A lone tyrosine supplies the only aromatic ring at this site on the target, an LPS-assembly lipoprotein from Rhodobacterales. All structures and binding changes described here are computed predictions, not observations.

Target sequence: MWSPNRRTFLAACGALALAGCGFTPVYGPQGGGQALLGQIALSDPDSPNAYLFNRRIEERLGRAPSGAPYQLETTIRTESAGQGSLADGNTTRIRLVGDASFKLRDTASAETLTEGSTSSFTGYSTTGSTAATQASERDAEERLMIMLADRVIDRLMLVAADLPQ

Starting minibinder, 78 residues: SKELKKKLEKEERETAAEMRTAFQKLFYVEVALYYHDRYGNKDMKLLRMLQRMKRMLQRKMKILQQRNIILWIQIQQV

Predicted starting complex, target first:
């Protein structure tokens, strides 16, 4: 057992301090994601779900300045269905399924670089008060938008590895 | 009593409807804050007004949620 090195300890503290600078989206994506940081313009949100989706994209990939080289178009749909019931037919749980269709375009050429769709699901309980159920539904919708956005980001990361720039 | 339970259930539904309306208004305020951050950075009066509206709506939703929970508990006891 050797004595701890003060220089090794100070170097480790310095490295931790530098790591602390990174609340930015840079720490979220894989290494290939750095090519996409601040490079993707989003469509204006037209619904609460689109707003939540865009917020998550910007959280991980940053906000694109004017003249961004890429544009991301998305269409988000959600559906809900009863997943559980009591013997009297009353629903006790809702399954919420979301689908995101996306298209990534080169801004200058309008060429489609990749497109596709992804889906995810979550659920929430309906056994509480009406207000509690509404709060659970909102929380589930937010979780679903985050999950969809993260899946779209993962798909964009694959294209980033193949982009010329 | 049967009449009391019906009155409480009506109030619970009305409280939940008020919460839904307040949430919709909160969404519009959040979108306005989003656009102000991106495009309207020099209008600090508008920013402070939107932030005040957000806090007011959040407080209103909290009050309605507490009222709704109390009503729900009372319904279970009848």
């Amino acid at each position: 057992m050797w004595s701890p090195n003060r220089r090794t300890f100070l170097a480790a503290c310095g490295a931790l301090a530098l790591a602390g600078c990174g609340f930015t989206p840079v720490y979220g994506p894989q290494g290939g994601g750095q090519a996409l940081l601040g490079q993707i313009a989003l469509s204006d949100p037209d619904s609460p779900n689109a707003y939540l989706f865009n917020r998550r994209i910007e959280e991980r990939l940053g906000r694109a300045p004017s003249g961004a080289p890429y544009q991301l178009e998305t269409t988000i749909r959600t559906e809900s269905a009863g997943q559980g019931s009591l013997a009297d037919g009353n629903t006790t749980r809702i399954r919420l399924v979301g689908d995101a269709s996306f298209k990534l375009r080169d801004t200058a050429s309008a060429e489609t670089l990749t497109e596709g769709s992804t889906s995810s699901f979550t659920g929430y309980s309906t056994t509480g008060s009406t207000a509690a159920t509404q709060a659970s539904e909102r929380d589930a919708e937010e979780r679903l938008m985050i999950m969809l956005a993260d899946r779209v980001i993962d798909r964009l990361m694959l294209v980033a590895a193949d982009l010329p720039q | 009593s049967k009449e009391l339970k019906k009155k409480l259930e009506k109030e619970e539904r009305e409280t939940a409807a008020e919460m839904r309306t307040a949430f919709q208004k909160l969404f519009y305020v959040e979108v306005a804050l989003y656009y102000h951050d991106r495009y309207g950075n020099k209008d600090m009066k508008l920013l402070r007004m939107l932030q005040r509206m957000k806090r007011m709506l959040q407080r209103k939703m909290k009050i309605l949620q507490q009222r709704n929970i109390i009503l729900w508990i009372q319904i279970q006891q009848v």

Each mutant is built from and compared with the template, the best design so far. Replacements are always in the binder.

## Mutant 1

Problem: Arg20, in helix 1, has no assignable contacts because the starting template cannot be placed reliably on the target. Would adopting p.Arg20Asn improve predicted binding?

Solution: No, it is a lateral change. Removing this positive charge leaves the placement uncertain, and the template stays.

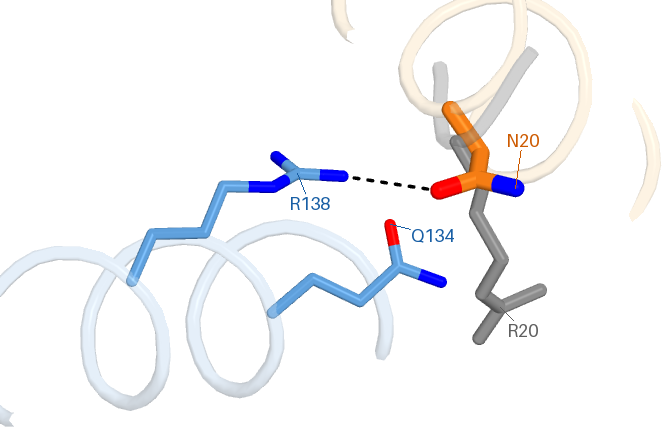
The p.Arg20Asn replacement, with the old side chain gray, the new one orange, and target Gln134 and Arg138 blue. The close-ups each come from a single predicted structure, whose polar contacts are dashed; the description keeps to bonds found in a majority of the models.

## Mutant 2

Problem: Arg38, in helix 1, has no established partners. Evaluate the charge reversal p.Arg38Glu: is predicted binding better, worse or equivalent?

Solution: Worse. A negative charge may be unwelcome here, though there are no dependable contacts to confirm it.

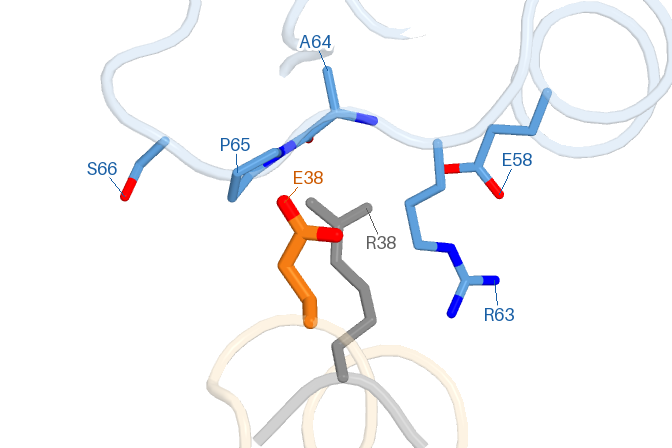
The p.Arg38Glu replacement with target Glu58 and Arg63.

## Mutant 3

Problem: p.Glu12Val, p.Met19Arg and p.Arg38Lys alter helix 1 residues whose contacts are unknown. Is this mutant predicted to be the better binder?

Solution: No, it is predicted worse. Its position is unresolved, and no single replacement can be blamed.

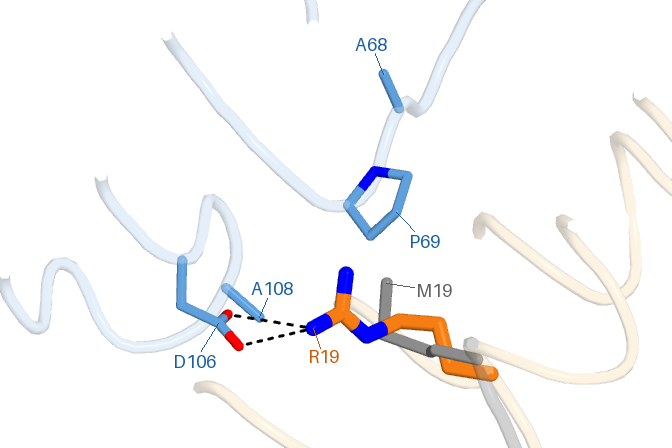
The p.Met19Arg replacement with target Ala68, Pro69, Asp106 and Ala108, the template overlaid on the mutant's pose.

## Mutant 4

Problem: Trp72, in helix 2, has undetermined contacts. Would taking p.Trp72Thr improve modelled binding?

Solution: No, it is a setback. Losing the broad ring may cost packing surface, but the geometry is too uncertain to tell.

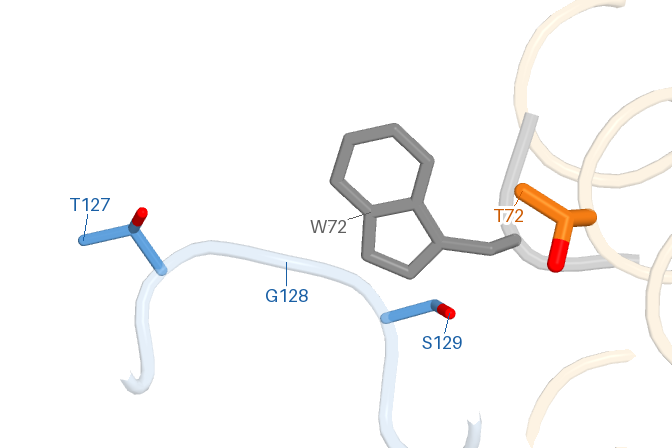
The p.Trp72Thr replacement with target Thr127, Gly128 and Ser129.

## Mutant 5

Problem: p.Ala16His and p.Asp37Trp enlarge two helix 1 residues with no known partners. Is the expected binding better, worse or equivalent?

Solution: Worse. No trustworthy interface emerges, and the effects of added bulk and lost charge cannot be separated.

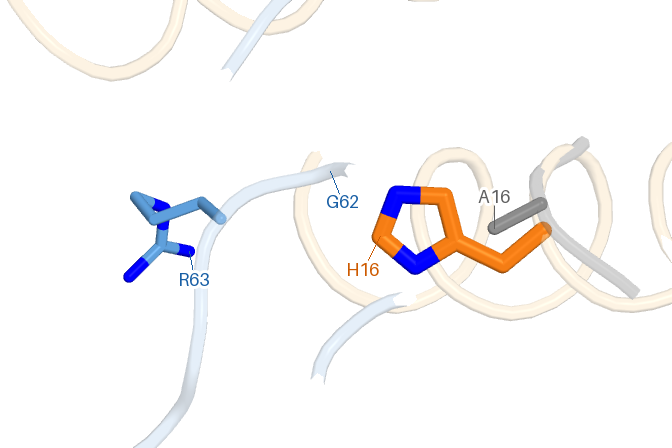
The p.Ala16His replacement with target Gly62 and Arg63, the template overlaid on the mutant's pose.

## Mutant 6

Problem: p.Glu12His, p.Arg20Tyr and p.Tyr34His change helix 1 residues with unresolved contacts. Is this mutant predicted to bind better?

Solution: No, it is predicted worse. Its docking is doubtful, so contacts offer no explanation.

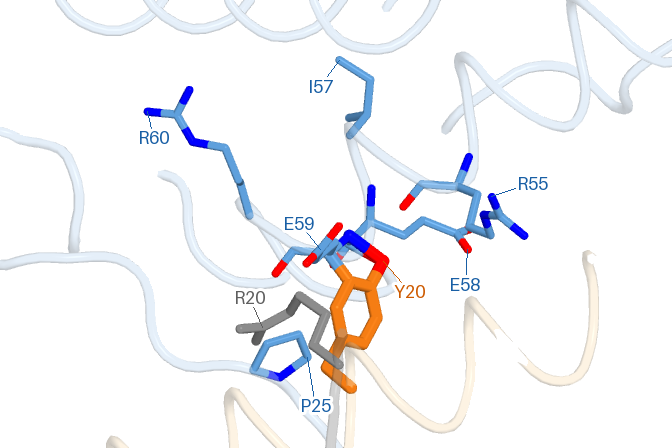
The p.Arg20Tyr replacement with target Arg55, Glu58 and Glu59, the template overlaid on the mutant's pose.

## Mutant 7

Problem: The same three positions receive p.Glu12Ser, p.Arg20His and p.Tyr34Arg. Would switching to this mutant improve predicted binding?

Solution: No, it is a setback, with no settled placement. Since both sets lose ground, at least one of the original residues is probably useful.

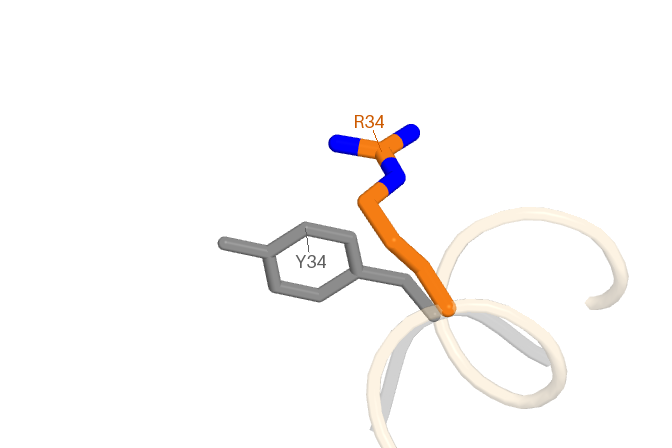
The p.Tyr34Arg replacement, with the template overlaid on the mutant's pose and no target residue near enough to draw.

## Mutant 8

Problem: p.Arg38Glu and p.Trp72Gln change one residue in each helix, neither with defined contacts. Is computed binding better, worse or equivalent?

Solution: Worse. The interface remains undefined, but the result agrees with the earlier single replacements at these positions.

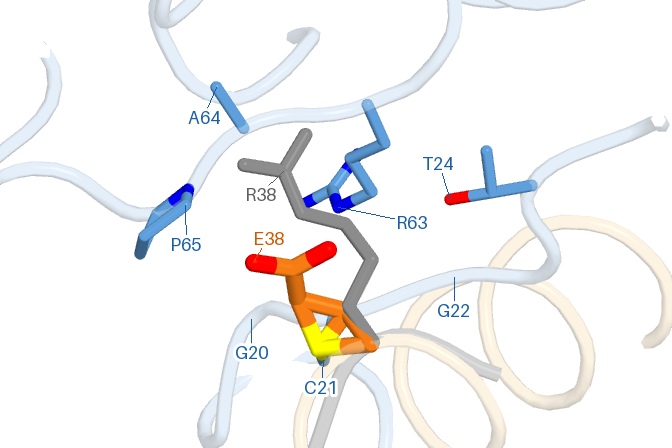
The p.Arg38Glu replacement with target Cys21, Thr24 and Arg63, the template overlaid on the mutant's pose.

## Mutant 9

Problem: p.Glu12Gln and p.Asp37Ala neutralize two helix 1 acids whose partners are unknown. Is this predicted to be the better binder?

Solution: No, it is predicted worse. Either charge might matter, though no credible pose shows how.

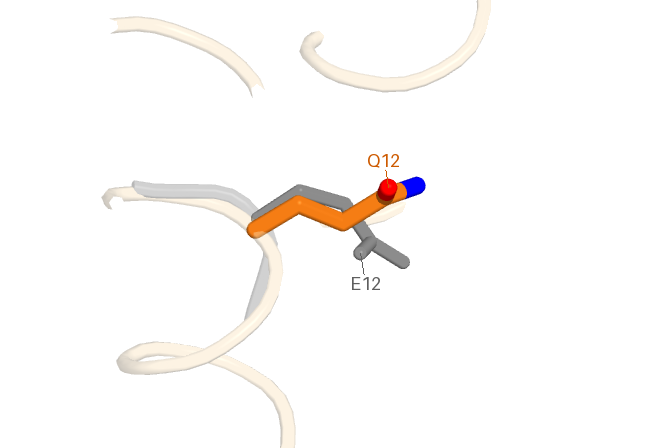
The p.Glu12Gln replacement, with the template overlaid on the mutant's pose and no target residue within drawing range.

## Mutant 10

Problem: Ala16, in helix 1, has no assigned contacts. Would adopting p.Ala16Leu improve expected binding?

Solution: No, it is a setback. The placement stays ambiguous, so crowding by the larger leucine is only a possibility.

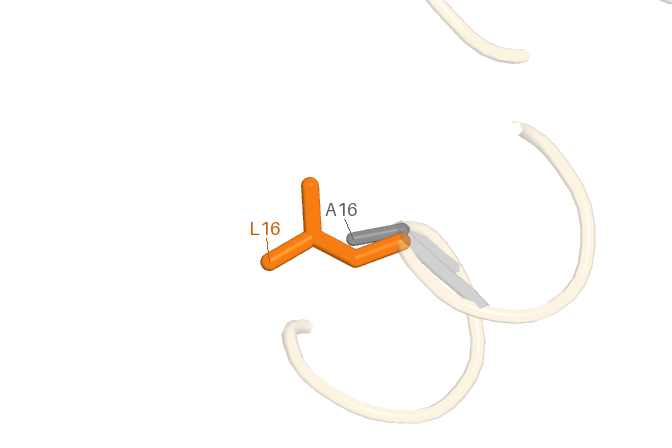
The p.Ala16Leu replacement, with the template overlaid on the mutant's pose and no target residue close enough to show.

## Mutant 11

Problem: Gln65, in helix 2, has no established partners. Evaluate p.Gln65Phe: is predicted binding better, worse or equivalent?

Solution: Far better, and this mutant becomes the template. The binder now has a well-defined pose, with its Phe65 resting against target Ala131 and Ala132. These small, nonpolar helix residues probably offer a surface that suits an aromatic ring better than a polar amide.

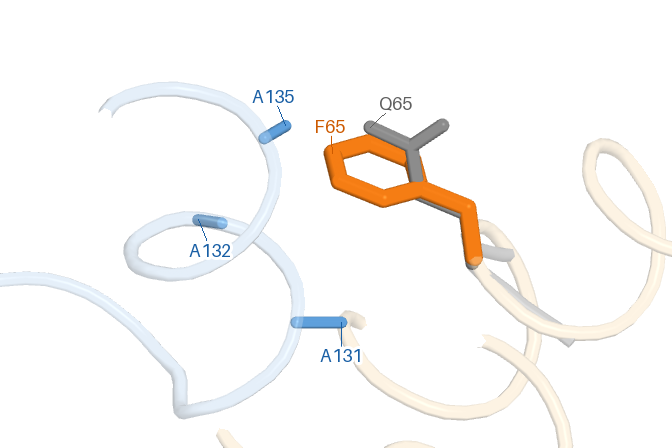
The p.Gln65Phe replacement with target Ala131, Ala132 and Ala135.

## Mutant 12

Problem: Binder Arg38 forms a salt bridge with target Glu58 and lies against the target's like-charged Arg63. Is p.Arg38Lys predicted to give the better binder?

Solution: No, it is predicted comparable, so the template keeps arginine. Lysine retains the bridge and still touches target Arg63, without the close approach of charges. Elsewhere, binder Val31 and Tyr35 gain contacts with target Tyr51 and Pro45, respectively, while binder Phe27 loses target Ser47. Either positive side chain seems able to serve here.

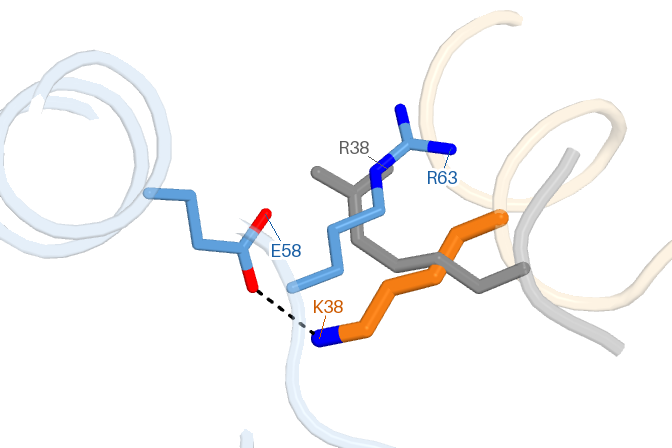
The p.Arg38Lys replacement with target Glu58 and Arg63.

## Mutant 13

Problem: Binder Ala16 sits against target Thr130 and Ala131, and its backbone hydrogen-bonds to target Gln134. Would taking p.Ala16His improve predicted binding?

Solution: No, it is a large setback, and the binder can no longer be placed reliably. A space that fits a methyl group probably cannot take an imidazole ring, which is consistent with the earlier loss with leucine.

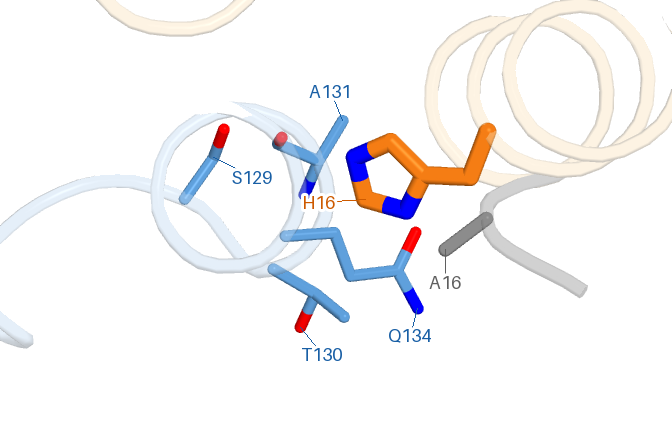
The p.Ala16His replacement with target Ser129, Thr130, Ala131 and Gln134.

## Mutant 14

Problem: In binder helix 1, Met19 touches target Ala131, and Phe27 touches target Ser47 and Pro48. Evaluate p.Met19Tyr with p.Phe27Gln: is modelled binding better, worse or equivalent?

Solution: Better, and both replacements join the template. Binder Tyr19 reaches target Gln134 as well as Ala131, while binder Gln27 keeps only target Pro48. Binder Tyr35 trades its hydrogen bond with target Asp44 for one with the backbone of target Pro45, against which it now packs, and binder Tyr39 gains packing with Asp44. Broader coverage of the target helix by the new ring may help, but neither replacement is tested alone.

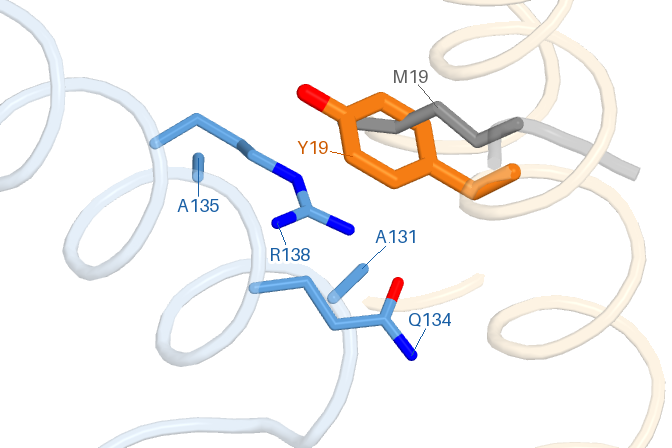
The p.Met19Tyr replacement with target Ala131, Gln134, Ala135 and Arg138.

## Mutant 15

Problem: In binder helix 1, Phe23 leans on target Arg138. Binder Tyr35 touches target Asp44 and Pro45, hydrogen-bonding to the proline's backbone, and binder Tyr39 both touches and hydrogen-bonds to Asp44. Is the mutant with p.Phe23Met, p.Tyr35Asn and p.Tyr39His predicted to bind better?

Solution: Yes, it is predicted better, and all three are kept. Binder Met23 contacts target Gln134 as well as Arg138, while Asn35 and His39 preserve the interactions of the tyrosines they replace. Binder Glu30 gains a salt bridge with target Arg138, and binder Tyr28 and Val31 gain contacts with target Ser47 and Pro48, respectively. Slimmer side chains may let the helix settle more snugly, although their separate contributions are unknown.

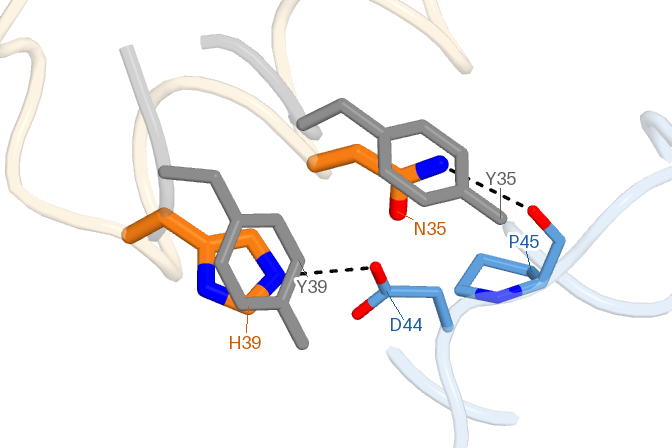
The p.Tyr35Asn and p.Tyr39His replacements with target Asp44 and Pro45.

## What the target wants

Mutant 15 ranks best overall and is predicted to bind far better than the start. It carries p.Met19Tyr, p.Phe23Met, p.Phe27Gln, p.Tyr35Asn, p.Tyr39His and p.Gln65Phe.

Final sequence: SKELKKKLEKEERETAAEYRTAMQKLQYVEVALYNHDRHGNKDMKLLRMLQRMKRMLQRKMKILFQRNIILWIQIQQV

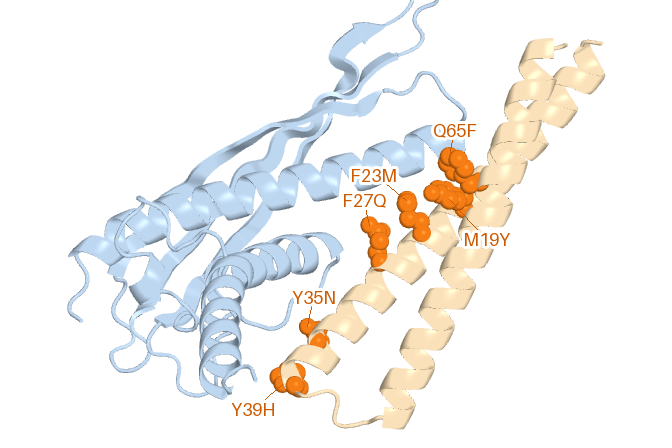
The final complex, with the target pale blue, the binder pale orange and side chains that differ from the start as orange spheres.

The predictions most clearly favor close nonpolar packing around target Ala131, with an aromatic ring at binder position 65 and a small alanine at 16. Binder Tyr19, Met23 and Asn68 extend the coverage of that helix. Nearby, binder Trp72 lies on target Gly128 and Ser129, and binder Glu12 hydrogen-bonds to target Thr130.

The target's distinctive Tyr51 is met by binder Glu30, Val31 and Tyr34, while compact hydrogen-bonding side chains at binder positions 35 and 39 suit the target loop at Asp44 and Pro45. The favored design also matches charges: binder Arg20 pairs with target Glu137, binder Glu30 with target Arg138, binder Asp37 with target Arg63, and binder Arg38 with target Asp44 and Glu58.

The predictions argue against bulk at binder position 16 and, on evidence from uncertain poses, against glutamate at 38 or a smaller polar residue in place of Trp72.